Researcher: An arginine surrounded by residues from both antibody chains marks this site on a helix-turn-helix transcriptional regulator from Actinomycetes.

The target is: MVTATSSRALAHPARDEIRLDGVLHALADPVRMCVVRELASDGGELSCSRFALPVTKSTTTHHFRVLRESGVIRQIYRGTAKMNVLRREDLDAVFPGLLDGVLAAAAAEASREA

The starting Fv, numbered sequentially along each chain, is: VH: QVQLQQSRAELARPGASVKMSCKASGYDIAKKYMQWVKQRPGQALEWIGYINLYARLTKNNQKFKDKATLTADKSSSTAYMQLSSLTSDDSAVYYCARGGDYLEYWGQGTTLTVSS VL: DIVLTQSPAILSVTPGDSVSLSCRASQSIDDEVHWYQQRSHESPRLLITYASELASGIPSRFSGNGSGTDFTLNINSVETEDFGMYFCQQLENGAITFGGGTKLEIK

A model of the two together, with the target as the first chain:
Amino acid sequence: MVTATSSRALAHPARDEIRLDGVLHALADPVRMCVVRELASDGGELSCSRFALPVTKSTTTHHFRVLRESGVIRQIYRGTAKMNVLRREDLDAVFPGLLDGVLAAAAAEASREA
Amino acid sequence: QVQLQQSRAELARPGASVKMSCKASGYDIAKKYMQWVKQRPGQALEWIGYINLYARLTKNNQKFKDKATLTADKSSSTAYMQLSSLTSDDSAVYYCARGGDYLEYWGQGTTLTVSS
Amino acid sequence: DIVLTQSPAILSVTPGDSVSLSCRASQSIDDEVHWYQQRSHESPRLLITYASELASGIPSRFSGNGSGTDFTLNINSVETEDFGMYFCQQLENGAITFGGGTKLEIK
């Protein structure tokens, strides 16, 4: 029941606590942007193991914490596995058009560098 | 209803190359991971690699780094795997499968026979 | 590199028996193991995700458990359509690994 699940729960900002400067900071890193693009592409939950990031494990943990604490992603445990999902509904509610605009800009930039 | 339809069986000579296809329907092929898996007769499944066009990511099992080249075409909704410098060890069934953490949708497989 | 070791390699049973198939990881993979069934001349079919979650359309006689390094796929009252190969799978740093498989065959 509830208390065992909450002891595994990670801290997340409520929808109304999500700040624009925190979101922009979270998205202003190539590694974090790659994670967000993969989550947006998939549309569902992905474990941390899905991501092949070119950084150390401790740096990887830091990046997911930044994304979580800004409100860009939600992390929840399934058993002992940590799952990641994009907080699209929350971000669209507090900042209409922001996420899609950033993703579109990232796609356009990637096309120019190809 | 996601479907993956693979190209027909291939017969090839040693040293040649083949390019097999996996046509996807029911979703945007550019936005999901397309995995490729090898299985020799009576053997285990062996992961080859994946492609995700939207994320501009391709990753191969190190064993297949110089063997398999993965591509995809959004307009035809088709993923491709090219196998080069074929040997008899490449004789196997090759599957495409869609999935992130796990492989929920599988093609029917393409049998490759390499013989002299 | 994580290695998945499945045992036994071959399991001979009579329909109606209950069986357990083992998958052991060379290092902890939390609950991040997935199980597949492959009948003769067919594509693999997803059975279990994240050690214990039954995939869509899979009969309830299948179940899974385990965490860390030791995982089990259970089949309660084996039916004739259950004979075939079973594979476990894990994912680490974007790379997939399968176990060597267990062949479930009729006694």

Modeller: That arginine is target R50, flanked by heavy-chain Y33 and Y50 and light-chain L91. Every structure here is predicted, and every binding outcome is inferred from those structures, never measured.

Researcher: The first step pairs heavy-chain N52L and A55V. The asparagine grazes target S41, and the alanine grazes target R37 and E38. What happens?

Modeller: The pair is predicted to boost binding and becomes the running best. Leucine rests against target E38 and valine against R37, while light-chain E32 loses its hydrogen bond to target S47. Both new side chains may cover the nonpolar stems of charged residues.

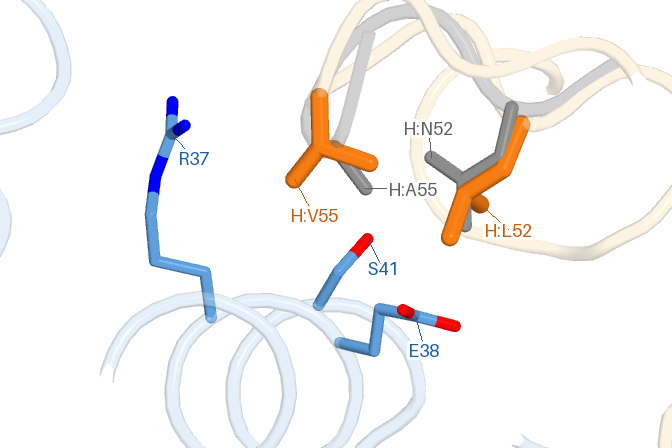
Heavy-chain N52L and A55V near target R37, E38 and S41, with old side chains gray, new ones orange and target residues blue. Only one of the repeated predictions is pictured each time, with dashes for its possible hydrogen bonds; the text counts only contacts that most of the models share.

Researcher: What about heavy-chain A30V, Y50M and L57F? The originals respectively brush target S41, lie against R50 and brush E38.

Modeller: They are predicted to be strongly deleterious, leaving no reliable binding pose. Losing the ring beside the arginine may matter, but the swaps are not separated.

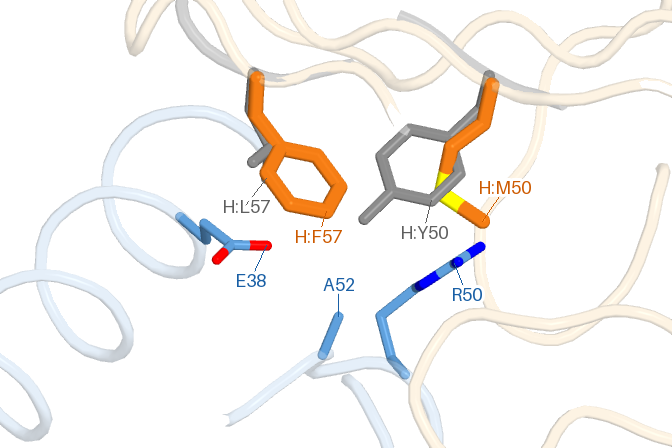
Heavy-chain Y50M and L57F overlaid on the earlier pose, near target E38, R50 and A52.

Researcher: And heavy-chain Y33V with G99W? The tyrosine hydrogen-bonds to target E38 and contacts L46 and R50, which the glycine just reaches.

Modeller: This is predicted to diminish binding sharply, and no convincing complex emerges. Valine cannot supply that hydrogen bond, and tryptophan may crowd the arginine.

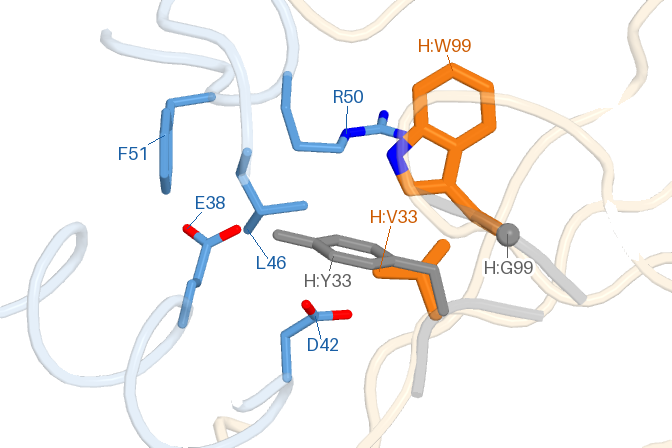
Heavy-chain Y33V and G99W overlaid on the earlier pose, near target E38, L46 and R50.

Researcher: Next come heavy-chain Y54N and D101G with light-chain Y50E. The originals respectively touch target S41, hydrogen-bond to S47, and cover R78 and M83.

Modeller: The step is predicted to be highly deleterious, with the antibody's placement uncertain. Removing two rings and a polar anchor probably costs too much contact.

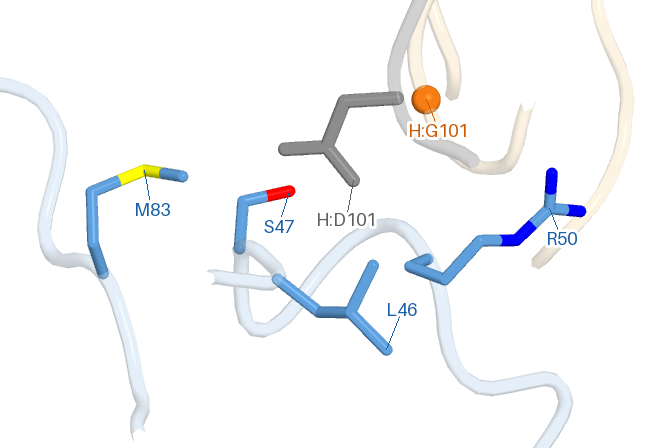
Heavy-chain D101G overlaid on the earlier pose, near target L46 and S47.

Researcher: How about heavy-chain Y50W and L52N with light-chain L91Q? The tyrosine meets target R50, the heavy-chain leucine meets E38, and the light-chain leucine meets S49 and R50.

Modeller: Together they are predicted to diminish binding greatly. No dependable pose remains, perhaps because the arginine's neighbours change in size and polarity while an earlier gain in packing is undone.

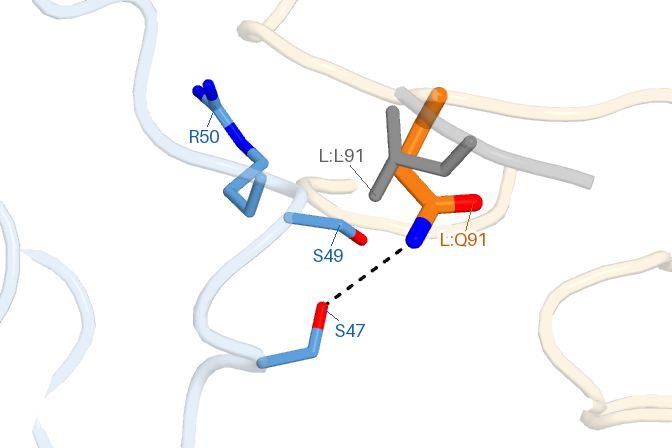
Light-chain L91Q beside target S47, S49 and R50.

Researcher: Take heavy-chain Y33L and Y50G with light-chain D31G. Both tyrosines flank target R50, the first also contacting E38 and L46, and the aspartate hydrogen-bonds to target T80.

Modeller: That set is predicted to be severely deleterious and gives no trustworthy complex. Stripping both rings from the arginine is a plausible cause.

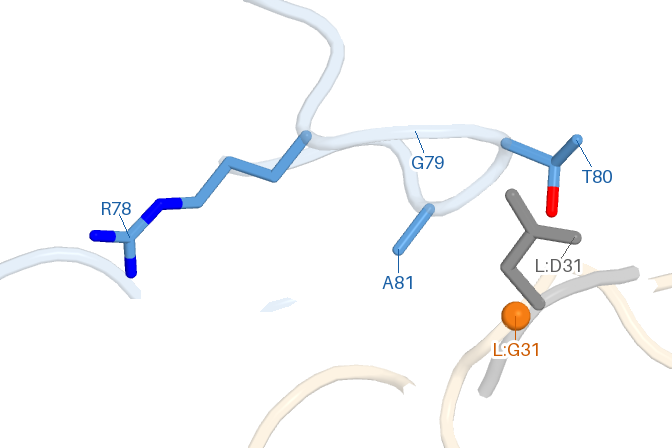
Light-chain D31G beside target G79, T80 and A81.

Researcher: What does heavy-chain E104D do? The glutamate has no consistent target contact.

Modeller: It is predicted to be neutral and is not kept. Aspartate makes no lasting contact either and preserves the charge, which probably explains it.

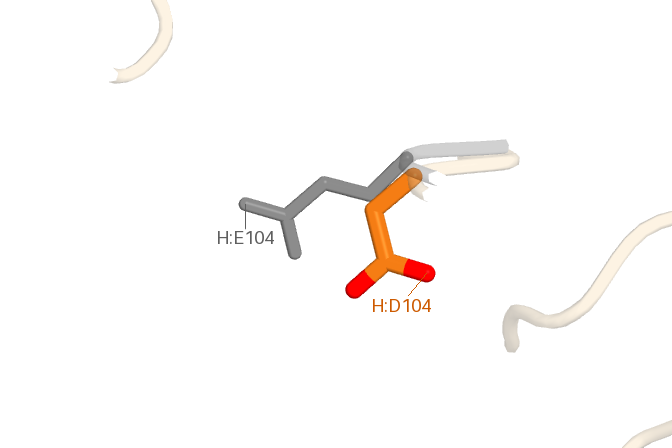
Heavy-chain E104D, with no target residue close enough to draw.

Researcher: And light-chain D31A? The aspartate touches target T80 and forms hydrogen bonds with it.

Modeller: This swap is predicted to be beneficial and joins the running best. Alanine keeps a backbone hydrogen bond to target T80, and light-chain S67 gains a bond to that threonine. The carboxylate may have cost more to strip of water than its bonds repaid.

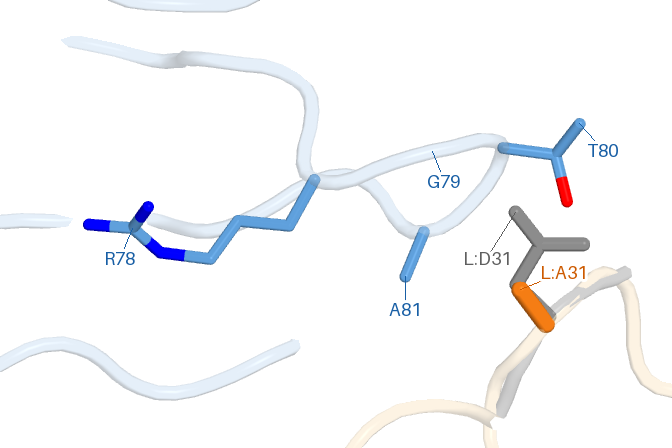
Light-chain D31A beside target G79, T80 and A81.

Researcher: Now heavy-chain Y54R with light-chain D30T and E32L. The tyrosine touches target S41, the aspartate touches T80, and the glutamate contacts A81 and hydrogen-bonds to S49.

Modeller: The trio is predicted to boost binding and is carried forward. Arginine still meets target S41, leucine meets A81, and threonine's backbone hydrogen-bonds to target T80 and the backbone of A81. Light-chain A31 and S67 lose their bonds to target T80, while heavy-chain K32 gains packing with target D42, as does light-chain E53 with target R78. A less acidic light-chain loop may sit better here, though no single swap can be credited.

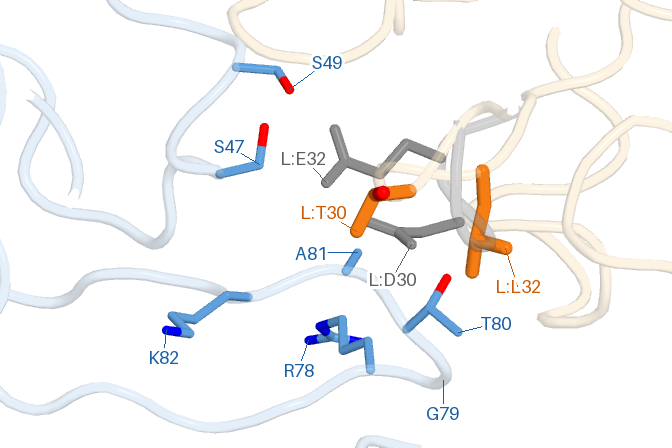
Light-chain D30T and E32L near target S49, T80 and A81.

Researcher: What about light-chain L32P, where leucine rests on target A81?

Modeller: The change is predicted to be neutral, so leucine stays. Proline reaches target T80 as well as A81, but light-chain T30 and E53 lose packing, possibly cancelling the gain.

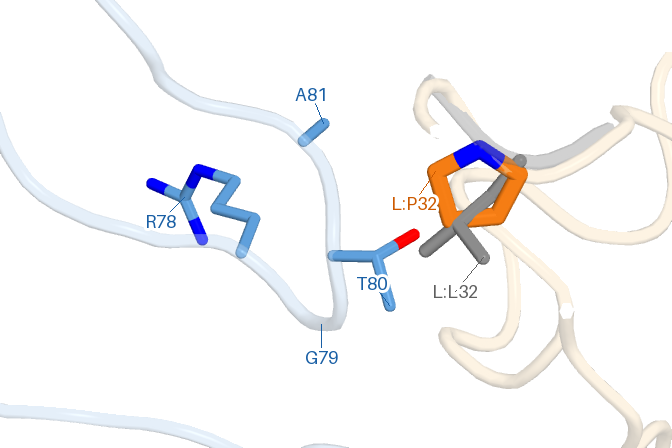
Light-chain L32P beside target T80 and A81.

Researcher: Consider light-chain Y50N and G94L. The tyrosine covers target R78, A81 and M83, and the glycine's backbone hydrogen-bonds to target S49 and R50.

Modeller: They are predicted to diminish binding steeply, leaving the pose unresolved. Asparagine offers less surface, and leucine may distort a backbone shape that glycine allows.

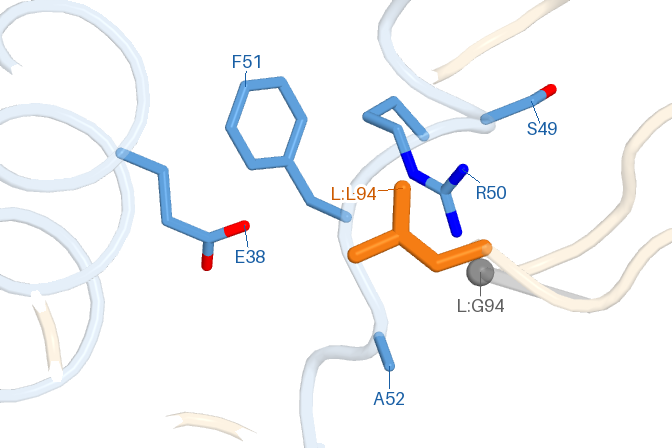
Light-chain G94L overlaid on the earlier pose, near target S49 and R50.

Researcher: And heavy-chain Y33N with light-chain G94K? The tyrosine contacts target E38, L46 and R50, and the glycine bonds to target S49 and R50.

Modeller: This pairing is predicted to be strongly deleterious, with no credible docking. Both swaps could disturb the enclosure around the arginine, and lysine brings a like charge near it.

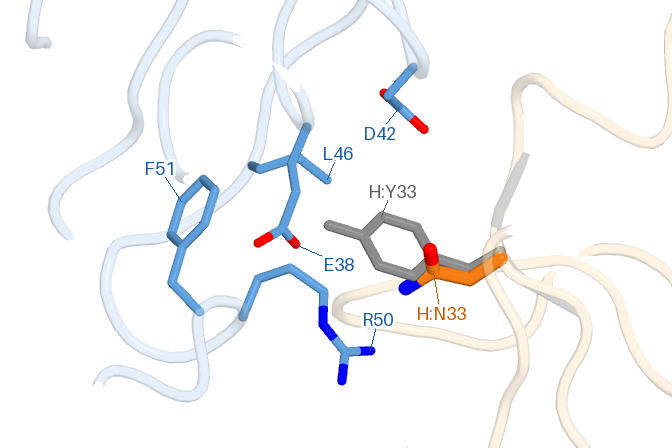
Heavy-chain Y33N overlaid on the earlier pose, near target E38, L46 and R50.

Researcher: Next are heavy-chain A30F and G100P with light-chain L91Y. Alanine skims target S41, glycine's backbone hydrogen-bonds to R50, and leucine touches S49 and R50.

Modeller: These are predicted to diminish binding drastically, and the antibody cannot be placed reliably. Proline may bend the loop unfavourably, or the added rings may not fit.

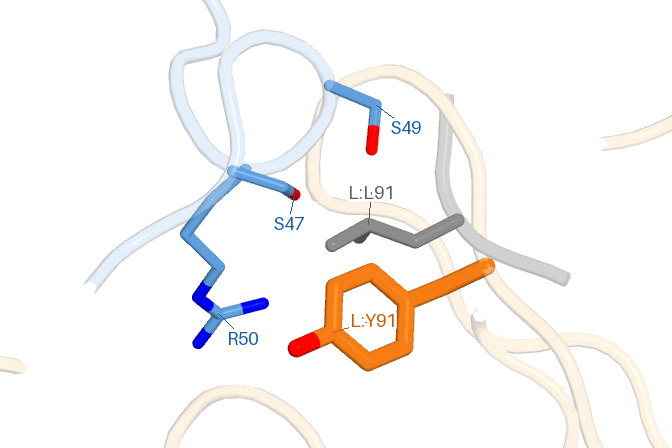
Light-chain L91Y beside target S47, S49 and R50.

Researcher: What of heavy-chain K31D and L52V? The lysine's backbone hydrogen-bonds to target S41, and the leucine leans on target E38.

Modeller: The pair is predicted to be neutral and is set aside. Aspartate keeps that bond and adds a backbone-to-backbone bond with target D42, while valine leaves E38 and only grazes S41. Gain and loss may balance.

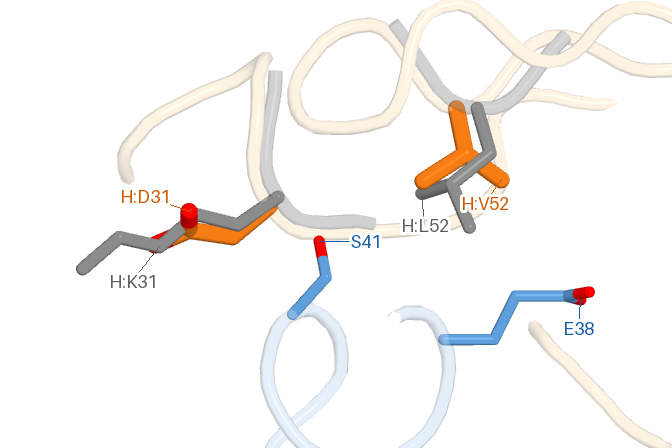
Heavy-chain K31D and L52V near target E38 and S41.

Researcher: How does light-chain Y50F fare? The tyrosine lies across target R78, A81 and M83.

Modeller: It is predicted to be neutral, and tyrosine remains. Phenylalanine touches the same residues, suggesting that the hydroxyl adds little.

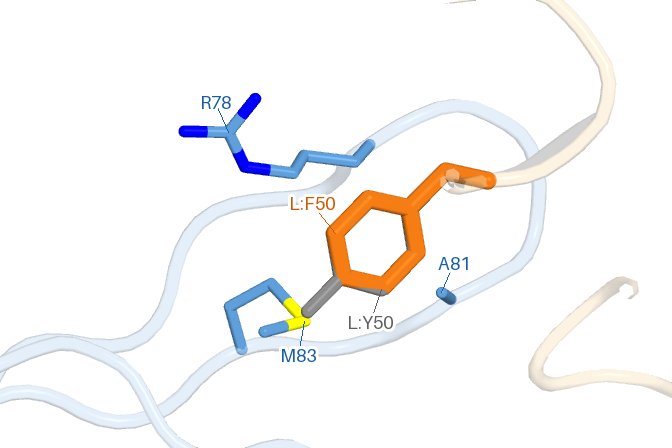
Light-chain Y50F beside target R78, A81 and M83.

Researcher: Then heavy-chain R54Y with light-chain T30D and A31D? Arginine touches target S41, threonine bonds to T80 and A81, and alanine brushes S47, S49 and A81.

Modeller: This step is predicted to be deleterious and is dropped. Tyrosine still meets target S41. Light-chain D30 touches target T80 and A81 without the backbone bonds, while light-chain D31 touches target G79 and bonds to the backbone of T80. That fits a cost for acidic residues in this loop, though the heavy-chain swap may contribute.

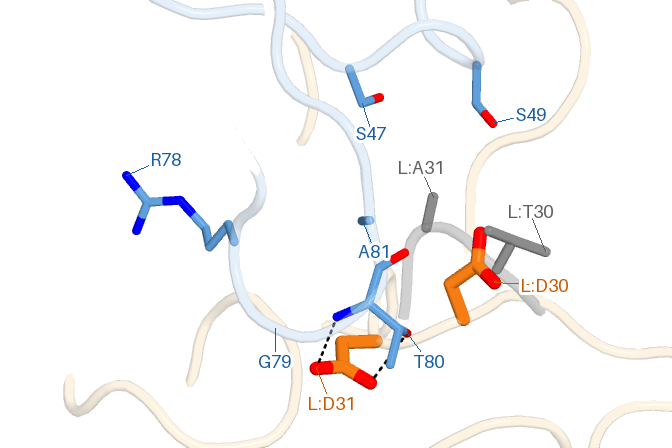
Light-chain T30D and A31D near target G79, T80 and A81.

Researcher: And heavy-chain Q35Y, where glutamine only just reaches target R50?

Modeller: The swap is predicted to be neutral and is not adopted. The new tyrosine and heavy-chain Y50 both hydrogen-bond to target R50, but heavy-chain G100 loses its bond there and light-chain Y50 loses packing with target A81. The arginine seems merely to trade partners.

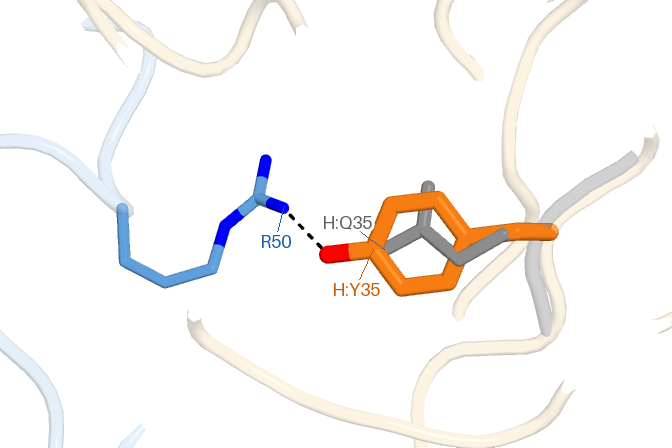
Heavy-chain Q35Y beside target R50.

Researcher: Which design comes out best overall?

Modeller: The one carrying heavy-chain N52L, Y54R and A55V with light-chain D30T, D31A and E32L. Together these are predicted to boost binding greatly over the start, with a confidently modelled interface.

Its sequence is: VH: QVQLQQSRAELARPGASVKMSCKASGYDIAKKYMQWVKQRPGQALEWIGYILLRVRLTKNNQKFKDKATLTADKSSSTAYMQLSSLTSDDSAVYYCARGGDYLEYWGQGTTLTVSS VL: DIVLTQSPAILSVTPGDSVSLSCRASQSITALVHWYQQRSHESPRLLITYASELASGIPSRFSGNGSGTDFTLNINSVETEDFGMYFCQQLENGAITFGGGTKLEIK

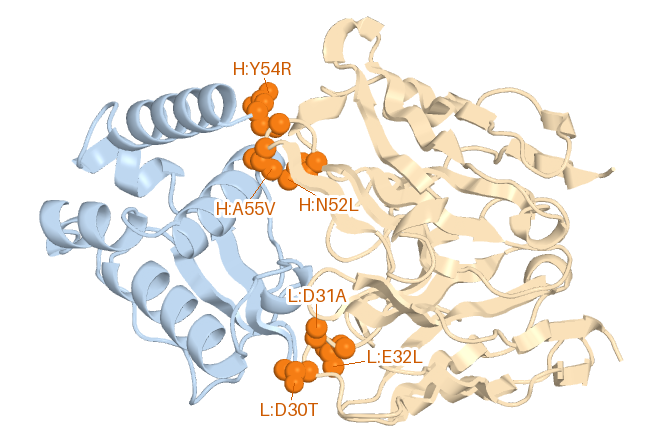
The final complex, with the target pale blue, the binder pale orange and side chains that differ from the start as orange spheres.

Researcher: So what does this target want from a binder?

Modeller: The predictions favor enclosing target R50 with tyrosines at heavy-chain 33 and 50, leucine at light-chain 91, and backbone bonds from glycines at heavy-chain 100 and light-chain 94. Every step that replaces any of these is predicted to be strongly deleterious, although none changes one alone.

Around that core, they favor aliphatic side chains at heavy-chain 52 and 55 against target E38 and R37, and uncharged residues at light-chain 30 to 32 near target T80 and A81. They also support keeping heavy-chain D101 bonded to target S47, and an aromatic ring at light-chain 50 over target R78 and M83. They argue against crowding the arginine, removing its neighbouring rings or restoring acidic residues at light-chain 30 and 31.